# An antibody Fv against Peroxisomal protein 2

The starting design is an antibody Fv, with a heavy chain (HC) and a light chain (LC), seated on a mostly helical face of Peroxisomal protein 2 from Schizosaccharomyces pombe. Every structure and binding effect here is a computer prediction, not a measurement.

Target sequence: MTHNTMLQRFNGLLEPTHLYIVSVVAYSACNRPDKISGIAKEAMEHVGPSIYPKLREALVKSSPLVGFPRTINSLREMTTNIPPPFPDEFARAADADIDTGKRGKIYFEKTYGKVTQRVLRSMQSSSLDLANIALDYAYGKVLSFNEVVSPLETSLMIIAALVPQDVNPQLRGHLKGALNHGATKEQVMSARNIALEISKECGIQFKGDIETL

Starting design: VH: EVQLVQSGAEVKKPGSSVKVSCKASGGRFSDYAISWVRQAPGQGLEWMGVIIPIFGTANYAQKFQGRVTITADESTSTAYMELSSLRSEDTAVYYCARDLWFGEDYFDYWGQGTLVTVSS VL: NFMLTQPHSVSESPGKTVTISCTRSSGSIADNYVQWYQQRPGSAPTTVIYEDNQRPSGVPDRFSGSIDSSSNSASLTISGLKTEDEADYYCQSYDSSNHEWVFGGGTKLTVL

Structure prediction before any mutation:
């Protein structure tokens, strides 16, 4: 059965803004940049032109999880097929004047709560450098910037980026982390289920069941 | 349903080694860690170490550092604990437990236990 | 590194309520989650409380966990005691400084 819109296809699972963020990131993670401009057009028609910078920022924020090549291609699909309604700017320009490392640490601690130190030590046991890069770059410069895409929206985006990658340990942490950033259980499970459905459509092969709350 | 099934009881002489197995089923082995805990007769629980199979890395309690080796075989979904230079004090029931290592901090399932007796 | 201290034994009558304490010797009890395990004679432990106060599926709601920062302790409370609750109970928490799991010494619960 063919659905006309993402909104019809996933009716009632998430509010429209969250649905569109989850959808573009899930398709980007699946290496389907060809799907993104249609979703962005639908989002602008339904929500208005103000959603365009949110979708752009959600894709930018997904880059430590999805990887730069897929993110670049996904962003190019938006700009090539939809004239941006607002000028592009350095969203993080003011970050030059703040301690983003501290911001990232606070965000990481909010995500993981009391298990923060064990998670950090687990990353360090694999690589001290990777753990520092995750804190300073992924959390510090990217994920903890929340002026365009909120912490709740960021958590739903992270779930959408992780489901197609078949990484249950990291997904488990972010399913619970989304609750810590104010998502409801229903929002978390909806984001996970939408991303799973998109992954299946895109032909992603899973080695087992995908984590749930 | 998740199950952890351990190898059978062993009787060992002082100075030898023992290797206990723990076969996991009912889930994806690489998604979890396996911790090892022992319990001497009439005593409490004592954590020995953990293996994180996806990384192939193990961490050991300081008390057992140098005597314990924990490994995993993903192809058989089995973890192993080997304790060397055995002493009579190592007589205990040895348990494996499924450890939710990333994002959660607790053991959700335990093996049935393996009695290791060290006597001359 | 810290120790978790539990009373050696507690007893109470069926239908009553018992509380088992777990006191942390250094650092804050609130810094790391506390788990509680039940071990019946001859059996492996099973989880009755995780993450301070959460119950796994199948554990009755008469089991509850709590944290008291002022006494630096955790508590397992069992209300409506049944004879089947007679077991050893262990608390557990993670030592972030030494990267080790720490168990309490255990408490023998007798239901008279």
């Amino acid at each position: 059965m063919t659905h006309n819109t993402m909104l019809q296809r996933f009716n009632g699972l998430l509010e429209p803004t969250h649905l569109y963020i989850v959808s573009v990131v899930a398709y980007s993670a699946c290496n389907r940049p060809d799907k993104i401009s249609g979703i962005a057009k639908e989002a602008m028609e339904h929500v208005g032109p103000s959603i365009y910078p949110k979708l752009r920022e959600a894709l930018v924020k997904s880059s430590p999880l999805v990887g730069f090549p897929r993110t670049i291609n996904s962003l190019r699909e938006m700009t090539t097929n939809i004239p941006p309604p607002f000028p592009d700017e350095f969203a993080r320009a003011a970050d030059a004047d703040i301690d983003t490392g501290k911001r990232g640490k606070i965000y990481f601690e909010k995500t993981y709560g009391k298990v923060t130190q064990r998670v950090l030590r687990s990353m360090q046991s694999s690589s001290l450098d990777l753990a520092n890069i995750a804190l300073d770059y992924a959390y510090g410069k990217v994920l903890s910037f929340n002026e365009v895409v909120s912490p709740l929206e960021t958590s739903l985006m992270i779930i959408a980026a992780l489901v197609p990658q078949d990484v249950n340990p990291q997904l488990r942490g972010h399913l619970k982390g989304a609750l810590n950033h104010g998502a409801t259980k229903e929002q978390v499970m909806s984001a996970r289920n939408i991303a799973l459905e998109i992954s299946k459509e895109c032909g992603i092969q899973f080695k087992g069941d995908i984590e749930t709350l | 349903e998740v199950q952890l099934v351990q190898s059978g009881a062993e009787v060992k002489k002082p100075g030898s080694s023992v290797k206990v197995s723990c076969k996991a089923s009912g889930g994806r082995f690489s998604d979890y860690a396996i911790s090892w805990v022992r319990q001497a007769p009439g005593q409490g629980l004592e954590w020995m170490g953990v293996i994180i199979p996806i990384f192939g890395t193990a961490n050991y309690a300081q008390k057992f550092q140098g005597r314990v080796t924990i490994t995993a075989d993903e192809s058989t979904s089995t973890a192993y604990m080997e304790l060397s230079s055995l002493r009579s004090e190592d007589t205990a029931v040895y348990y494996c437990a499924r450890d939710l290592w990333f994002g959660e901090d607790y053991f959700d399932y335990w093996g049935q236990g393996t009695l290791v007796t060290v006597s001359s | 590194n810290f120790m978790l201290t539990q009373p050696h034994s507690v007893s109470e009558s069926p239908g009553k309520t018992v509380t088992i304490s777990c006191t942390r010797s250094s650092g804050s009890i609130a810094d790391n989650y506390v788990q509680w395990y039940q071990q019946r004679p001859g059996s492996a432990p099973t989880t009755v409380i995780y993450e301070d106060n959460q119950r796994p599926s199948g554990v009755p709601d008469r089991f509850s966990g709590s944290i008291d920062s002022s006494s630096n302790s955790a508590s397992l409370t069992i209300s409506g005691l049944k004879t089947e609750d007679e077991a050893d109970y262990y608390c557990q928490s993670y030592d972030s400084s030494n990267h080790e799991w720490v168990f309490g010494g255990g408490t023998k619960l007798t239901v008279l």

Numbering is sequential along each chain, and residues without an HC or LC label belong to the target.

The site is rich in positive charge. In CDR-H3, HC D99 and HC D105 form salt bridges with R118, HC E104 pairs with K176, and HC F102 lies among Y112, V119, P169 and Q170. CDR-H1 reaches D166, N168, R172 and K207, while light-chain contacts include K114, R118, R121 and K176. Each variant is compared with the parent sequence, the best design so far.

## LC Y94W

Q: In which direction does LC Y94W push predicted binding?

A: Nowhere; it stays about level. This CDR-L3 tyrosine rests against target R118, and tryptophan does likewise, so the larger ring seems to add little. Elsewhere, HC E104 loses its salt bridge to K176. The parent sequence stands.

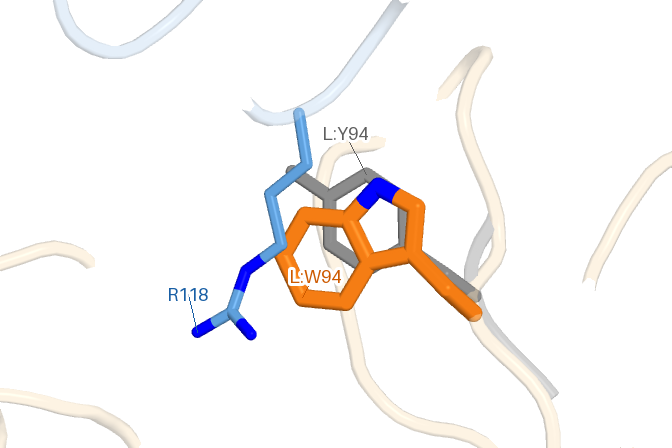
LC Y94W beside target R118, with the old side chain gray, the new one orange and target residues blue. Only one of the repeated predictions is pictured each time, with dashes for its possible hydrogen bonds; some don't hold up in repeat predictions, and the text doesn't count them.

## HC G103S + HC E104Y

Q: Gain, loss or no change from HC G103S + HC E104Y?

A: Essentially no change is predicted. HC G103 only brushes the target, whereas serine meets R172 and hydrogen-bonds to the G173 backbone and, through its own backbone, to K176. HC Y104 stays against R172, trading the K176 salt bridge for packing and adding a backbone hydrogen bond to R118.

Nearby, HC W101 shifts from P169 toward R118, and HC D99 loses its salt bridge. Gains and losses may cancel, and neither substitution is kept.

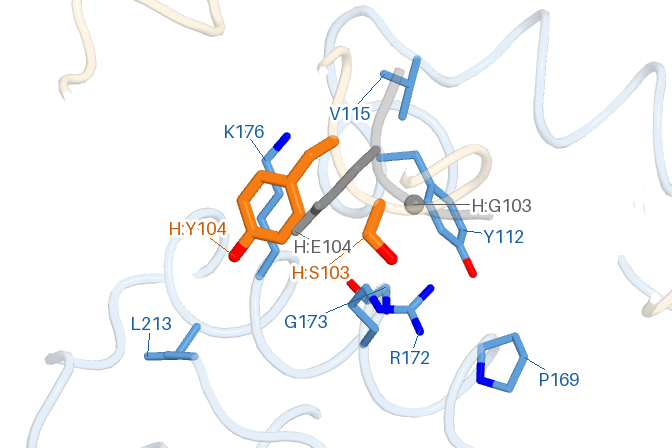
HC G103S + HC E104Y with target residues including R172, G173 and K176.

## HC R28T + HC V50Y

Q: How does HC R28T + HC V50Y alter recognition of the target?

A: Predicted recognition worsens slightly. In CDR-H1, HC R28 bridges to target D166 and lies along K207; the short, neutral threonine keeps only the K207 contact. In CDR-H2, HC Y50 grazes R118 as valine does. The bridge from HC E104 to K176 also goes. Lost charge pairing is a plausible cause, though neither substitution is isolated, and both are dropped.

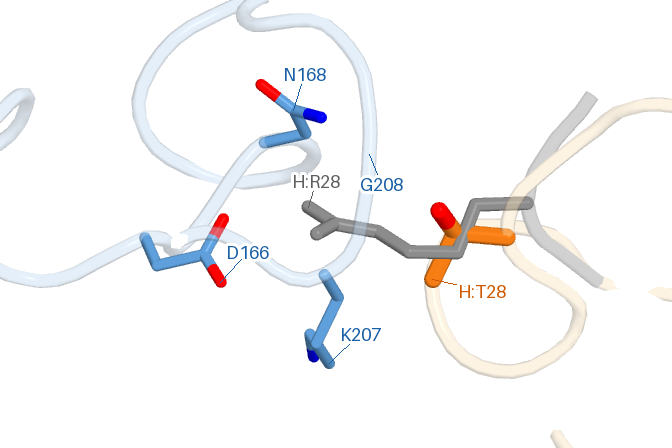
HC R28T near target D166, N168, K207 and G208.

## HC R28T + HC L100Y

Q: True or false: HC R28T + HC L100Y makes the Fv a weaker binder.

A: True, it is predicted to be weaker. Threonine again gives up the salt bridge to target D166. In CDR-H3, HC Y100 presses against R172, which leucine only skims, but HC Y32 loses its own contact there. One ring may simply displace another, leaving the lost bridge uncompensated. The parent sequence stays.

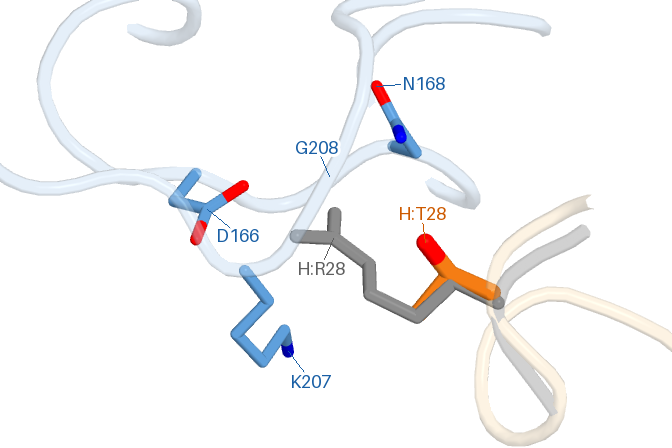
HC R28T in this variant, with target D166, N168, K207 and G208.

## HC E104Y

Q: What would you expect HC E104Y alone to do to binding strength, if anything?

A: Strengthen it, according to the prediction. Glutamate touches target R172 and pairs with K176; tyrosine lies against both. HC W101 gains a backbone hydrogen bond to R172, and HC G103 gains another to K176.

Arginine and lysine have long hydrocarbon stems that suit an aromatic ring, and this packing, with the backbone bonds, may outweigh the salt bridge. The same tyrosine brings no gain alongside HC G103S, so that serine appears to cancel its benefit. HC E104Y enters the parent sequence.

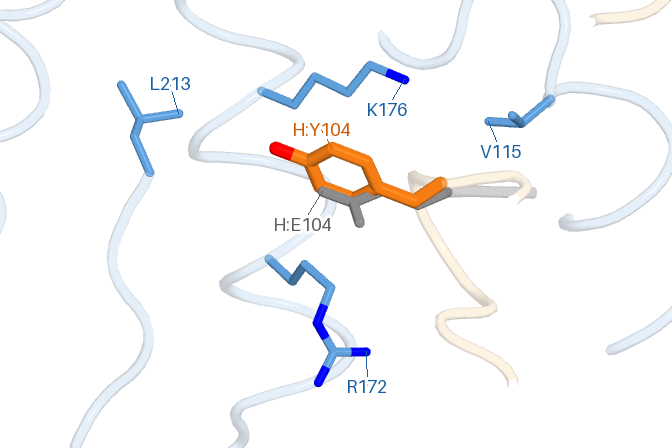
HC E104Y with target V115, R172, K176 and L213.

## HC G27Y + HC W101Y

Q: Is the HC G27Y + HC W101Y variant a weaker or stronger partner for the target?

A: Apparently neither, as modelled. HC position 27, in CDR-H1, makes no lasting contact as either residue. HC Y101 preserves tryptophan's contact with target P169 and its backbone bond to R172, suggesting that a smaller ring suffices. HC F102 exchanges Y112 and Q170 for S122 and M123. The pair is not retained.

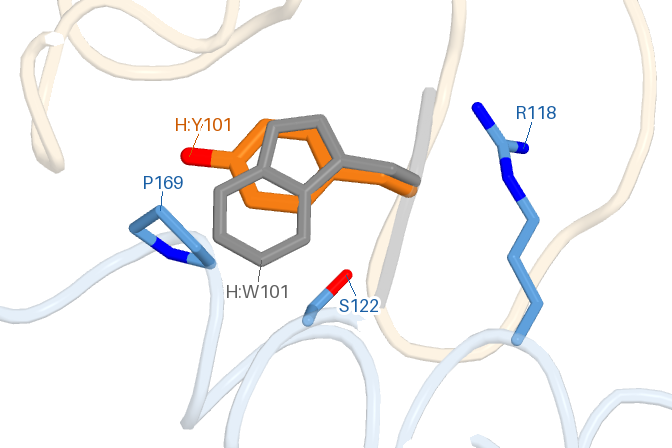
HC W101Y with target R118, S122 and P169.

## HC R28K

Q: In which direction does HC R28K push binding?

A: Computed binding stays about where it is. Lysine reproduces both the salt bridge to target D166 and the contact with K207. Set beside the threonine variants, this suggests that a long, positive side chain matters more than arginine's particular shape. The parent sequence keeps arginine.

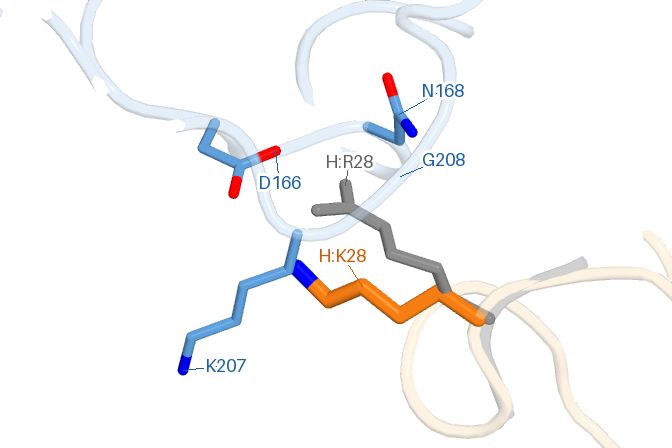
HC R28K near target D166, N168, K207 and G208.

## HC Y104E + LC H99Y

Q: Gain, loss or no change from HC Y104E + LC H99Y?

A: A predicted loss. Glutamate recovers its salt bridge to target K176, but the backbone bonds from HC W101 to R172 and HC G103 to K176 disappear. In CDR-L3, LC Y99 still touches R121 but lacks histidine's hydrogen bond to it. Undoing a helpful substitution probably explains much of the decline, though the light-chain change may contribute. Both are discarded.

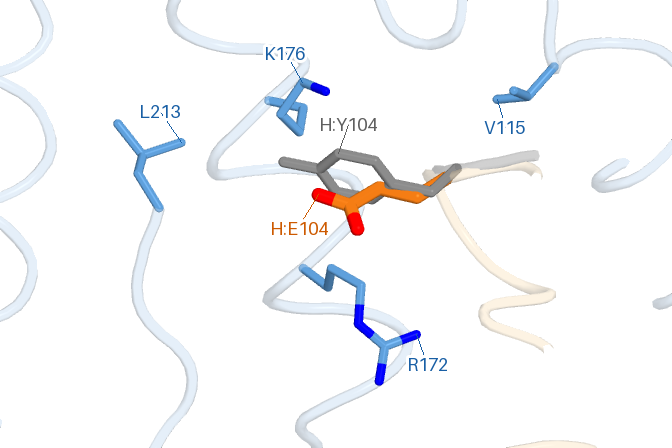
HC Y104E with target V115, R172, K176 and L213.

## HC W101Y + LC N32H

Q: How does HC W101Y + LC N32H alter the way the Fv recognises the target?

A: Modelled recognition improves slightly. HC Y101 stays against target P169 but lacks the backbone bond to R172, while HC Y104 gains a backbone bond to R118. In CDR-L1, LC H32 hardly reaches K114, just like asparagine. These contacts do not clearly explain the gain, and neither substitution can claim it alone. Both join the parent sequence.

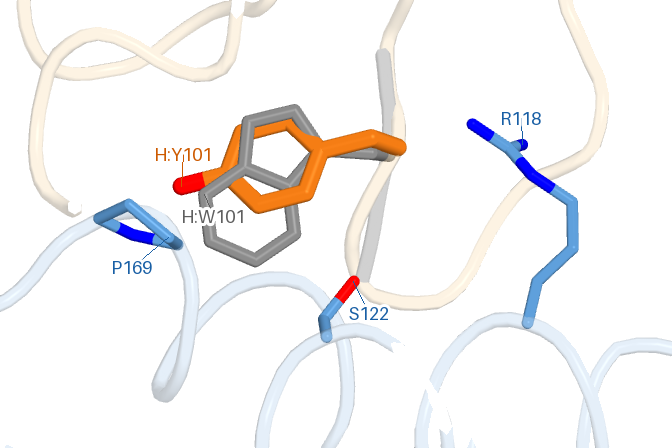
HC W101Y in this variant, beside target R118, S122 and P169.

## HC F102W + HC D105E

Q: True or false: HC F102W + HC D105E weakens binding.

A: True, predicted binding weakens. HC W102 keeps phenylalanine's contacts with target V119, P169 and Q170, reaches S122 and M123, and hydrogen-bonds to Y112. HC E105 still touches V115 but loses aspartate's salt bridge to R118.

Glutamate's extra carbon may misplace the charge, or tryptophan may crowd its site. Either way, added contacts need not mean a better design. The parent sequence is unchanged.

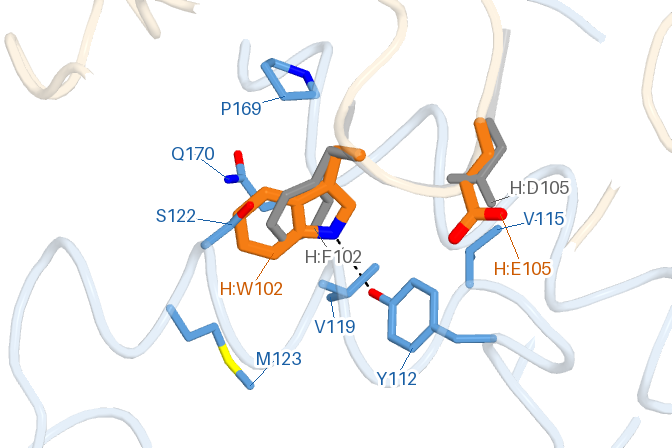
HC F102W + HC D105E among target Y112, V115, V119, S122, M123, P169 and Q170.

## HC I52Y + LC H32N

Q: What would you expect HC I52Y + LC H32N to do to binding strength?

A: Probably nothing; the prediction barely moves. In CDR-H2, HC I52 skims target S122, whereas tyrosine hydrogen-bonds to R118. HC L100 gains a backbone bond to R118 as HC Y104 loses its own. LC position 32 remains at the fringe of K114. The new hydrogen bond may add little, or the reversion may offset it. Neither substitution is carried forward.

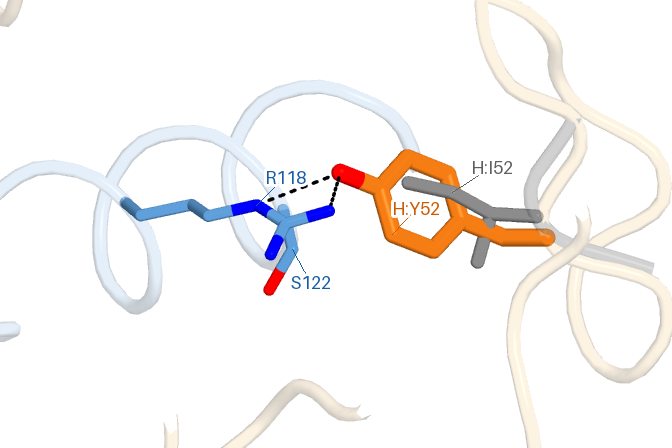
HC I52Y with target R118 and S122.

## HC F55G

Q: Is the HC F55G variant a weaker or stronger partner for the target?

A: Slightly stronger, it appears from the prediction. In CDR-H2, HC F55 leans on target S122 and S126, while glycine makes no stable contact. The contacts alone do not explain the gain. Perhaps a hydrophobic ring is a poor match for small polar serines, or glycine lets the loop relax. HC F55G joins the parent sequence.

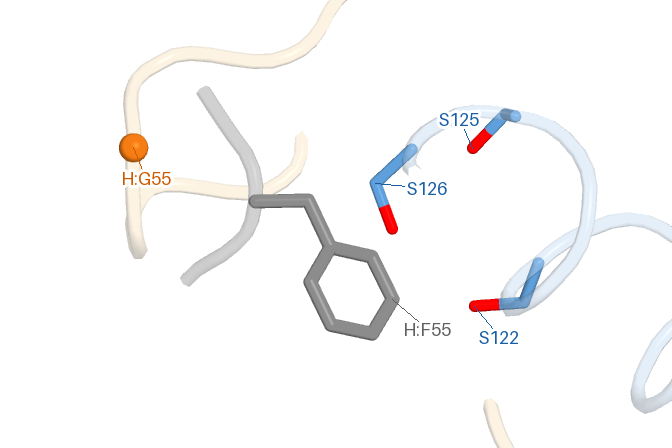
HC F55G beside target S122, S125 and S126.

## HC D105T + LC Y33T

Q: In which direction does HC D105T + LC Y33T push predicted binding?

A: Downward. HC T105 touches target V115 but cannot replace aspartate's salt bridge to R118. In CDR-L1, LC Y33 covers K114 and V115, which threonine scarcely reaches. LC Y94 and LC S96 also lose hold of R118 and Q117, respectively. The missing charge, the missing ring or both could be responsible, and the pair is dropped.

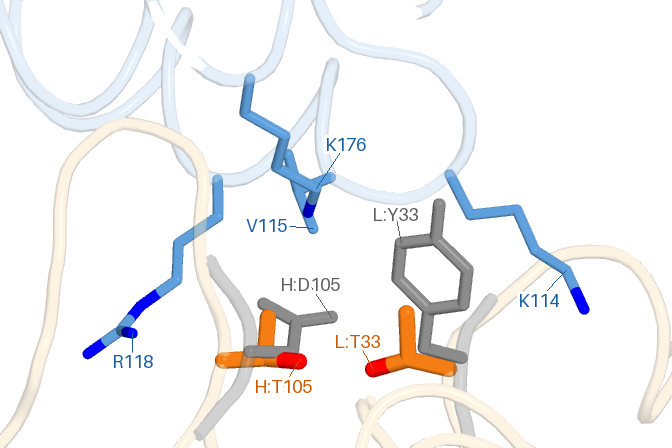
HC D105T + LC Y33T with target K114, V115, R118 and K176.

## HC D31W + LC H32Y

Q: Gain, loss or no change from HC D31W + LC H32Y?

A: A computed loss. HC W31 spreads over target N168, P169 and G208 and keeps the backbone bond to R172, but forfeits aspartate's hydrogen bond to N168. LC Y32 settles against Q117, which histidine only grazes.

Meanwhile, HC R28 loses its bridge to D166 and sits near the like charge of K207, and HC F102 loses Y112 and V119. The bulky tryptophan may be disturbing CDR-H1, although its effect is not isolated. The parent sequence stands.

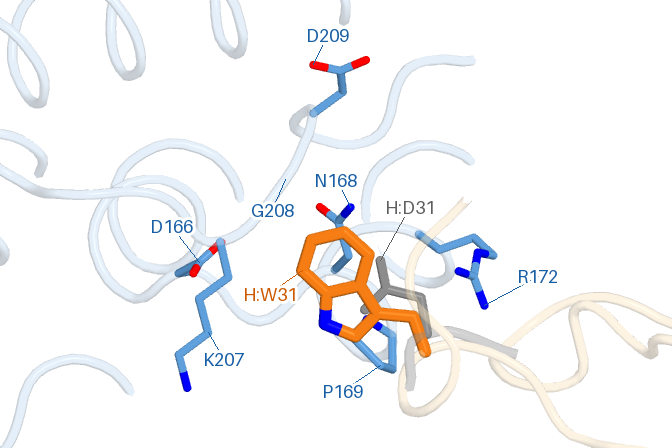
HC D31W with target residues including D166, N168, P169, K207 and G208.

## The final design

The best design carries HC F55G + HC W101Y + HC E104Y + LC N32H. It is predicted to bind far better than the start, with a confidently modelled interface.

Final sequence: VH: EVQLVQSGAEVKKPGSSVKVSCKASGGRFSDYAISWVRQAPGQGLEWMGVIIPIGGTANYAQKFQGRVTITADESTSTAYMELSSLRSEDTAVYYCARDLYFGYDYFDYWGQGTLVTVSS VL: NFMLTQPHSVSESPGKTVTISCTRSSGSIADHYVQWYQQRPGSAPTTVIYEDNQRPSGVPDRFSGSIDSSSNSASLTISGLKTEDEADYYCQSYDSSNHEWVFGGGTKLTVL

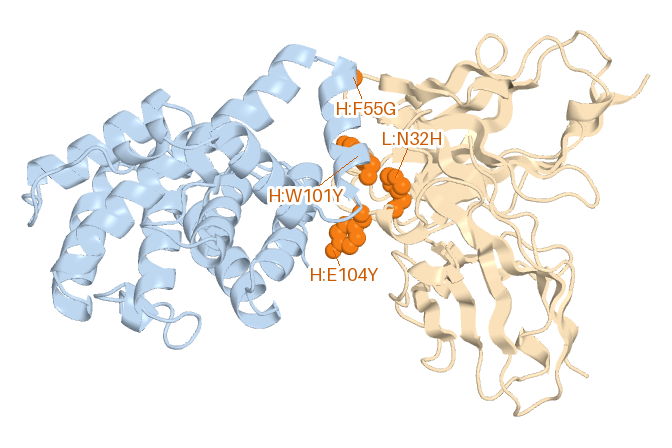
The whole final complex, with the target pale blue, the binder pale orange and side chains that differ from the start as orange spheres.

## What this target wants

The predictions favor a CDR-H3 that combines rings with well-placed charges. The clearest preference is tyrosine over glutamate at HC position 104, against target R172 and K176, with HC G103 left as glycine. HC F102 occupies the patch around V119 and P169, and HC position 101 accepts tyrosine or tryptophan. HC D99 and HC D105 supply short acidic side chains for R118.

Around that core, favored designs keep arginine or lysine at HC position 28 for target D166, HC D31 for N168, the LC Y33 ring over K114 and V115, and LC H99 for R121. LC E51 and LC D52 pair with K176 and K114, though neither is varied. At HC position 55, glycine is slightly preferred to phenylalanine.

The predictions disfavor variants that break the bridge from HC R28 to D166 or from HC D105 to R118, even when larger rings add contacts elsewhere. That evidence comes from paired substitutions, but it suggests adding bulk only where those charge pairs survive.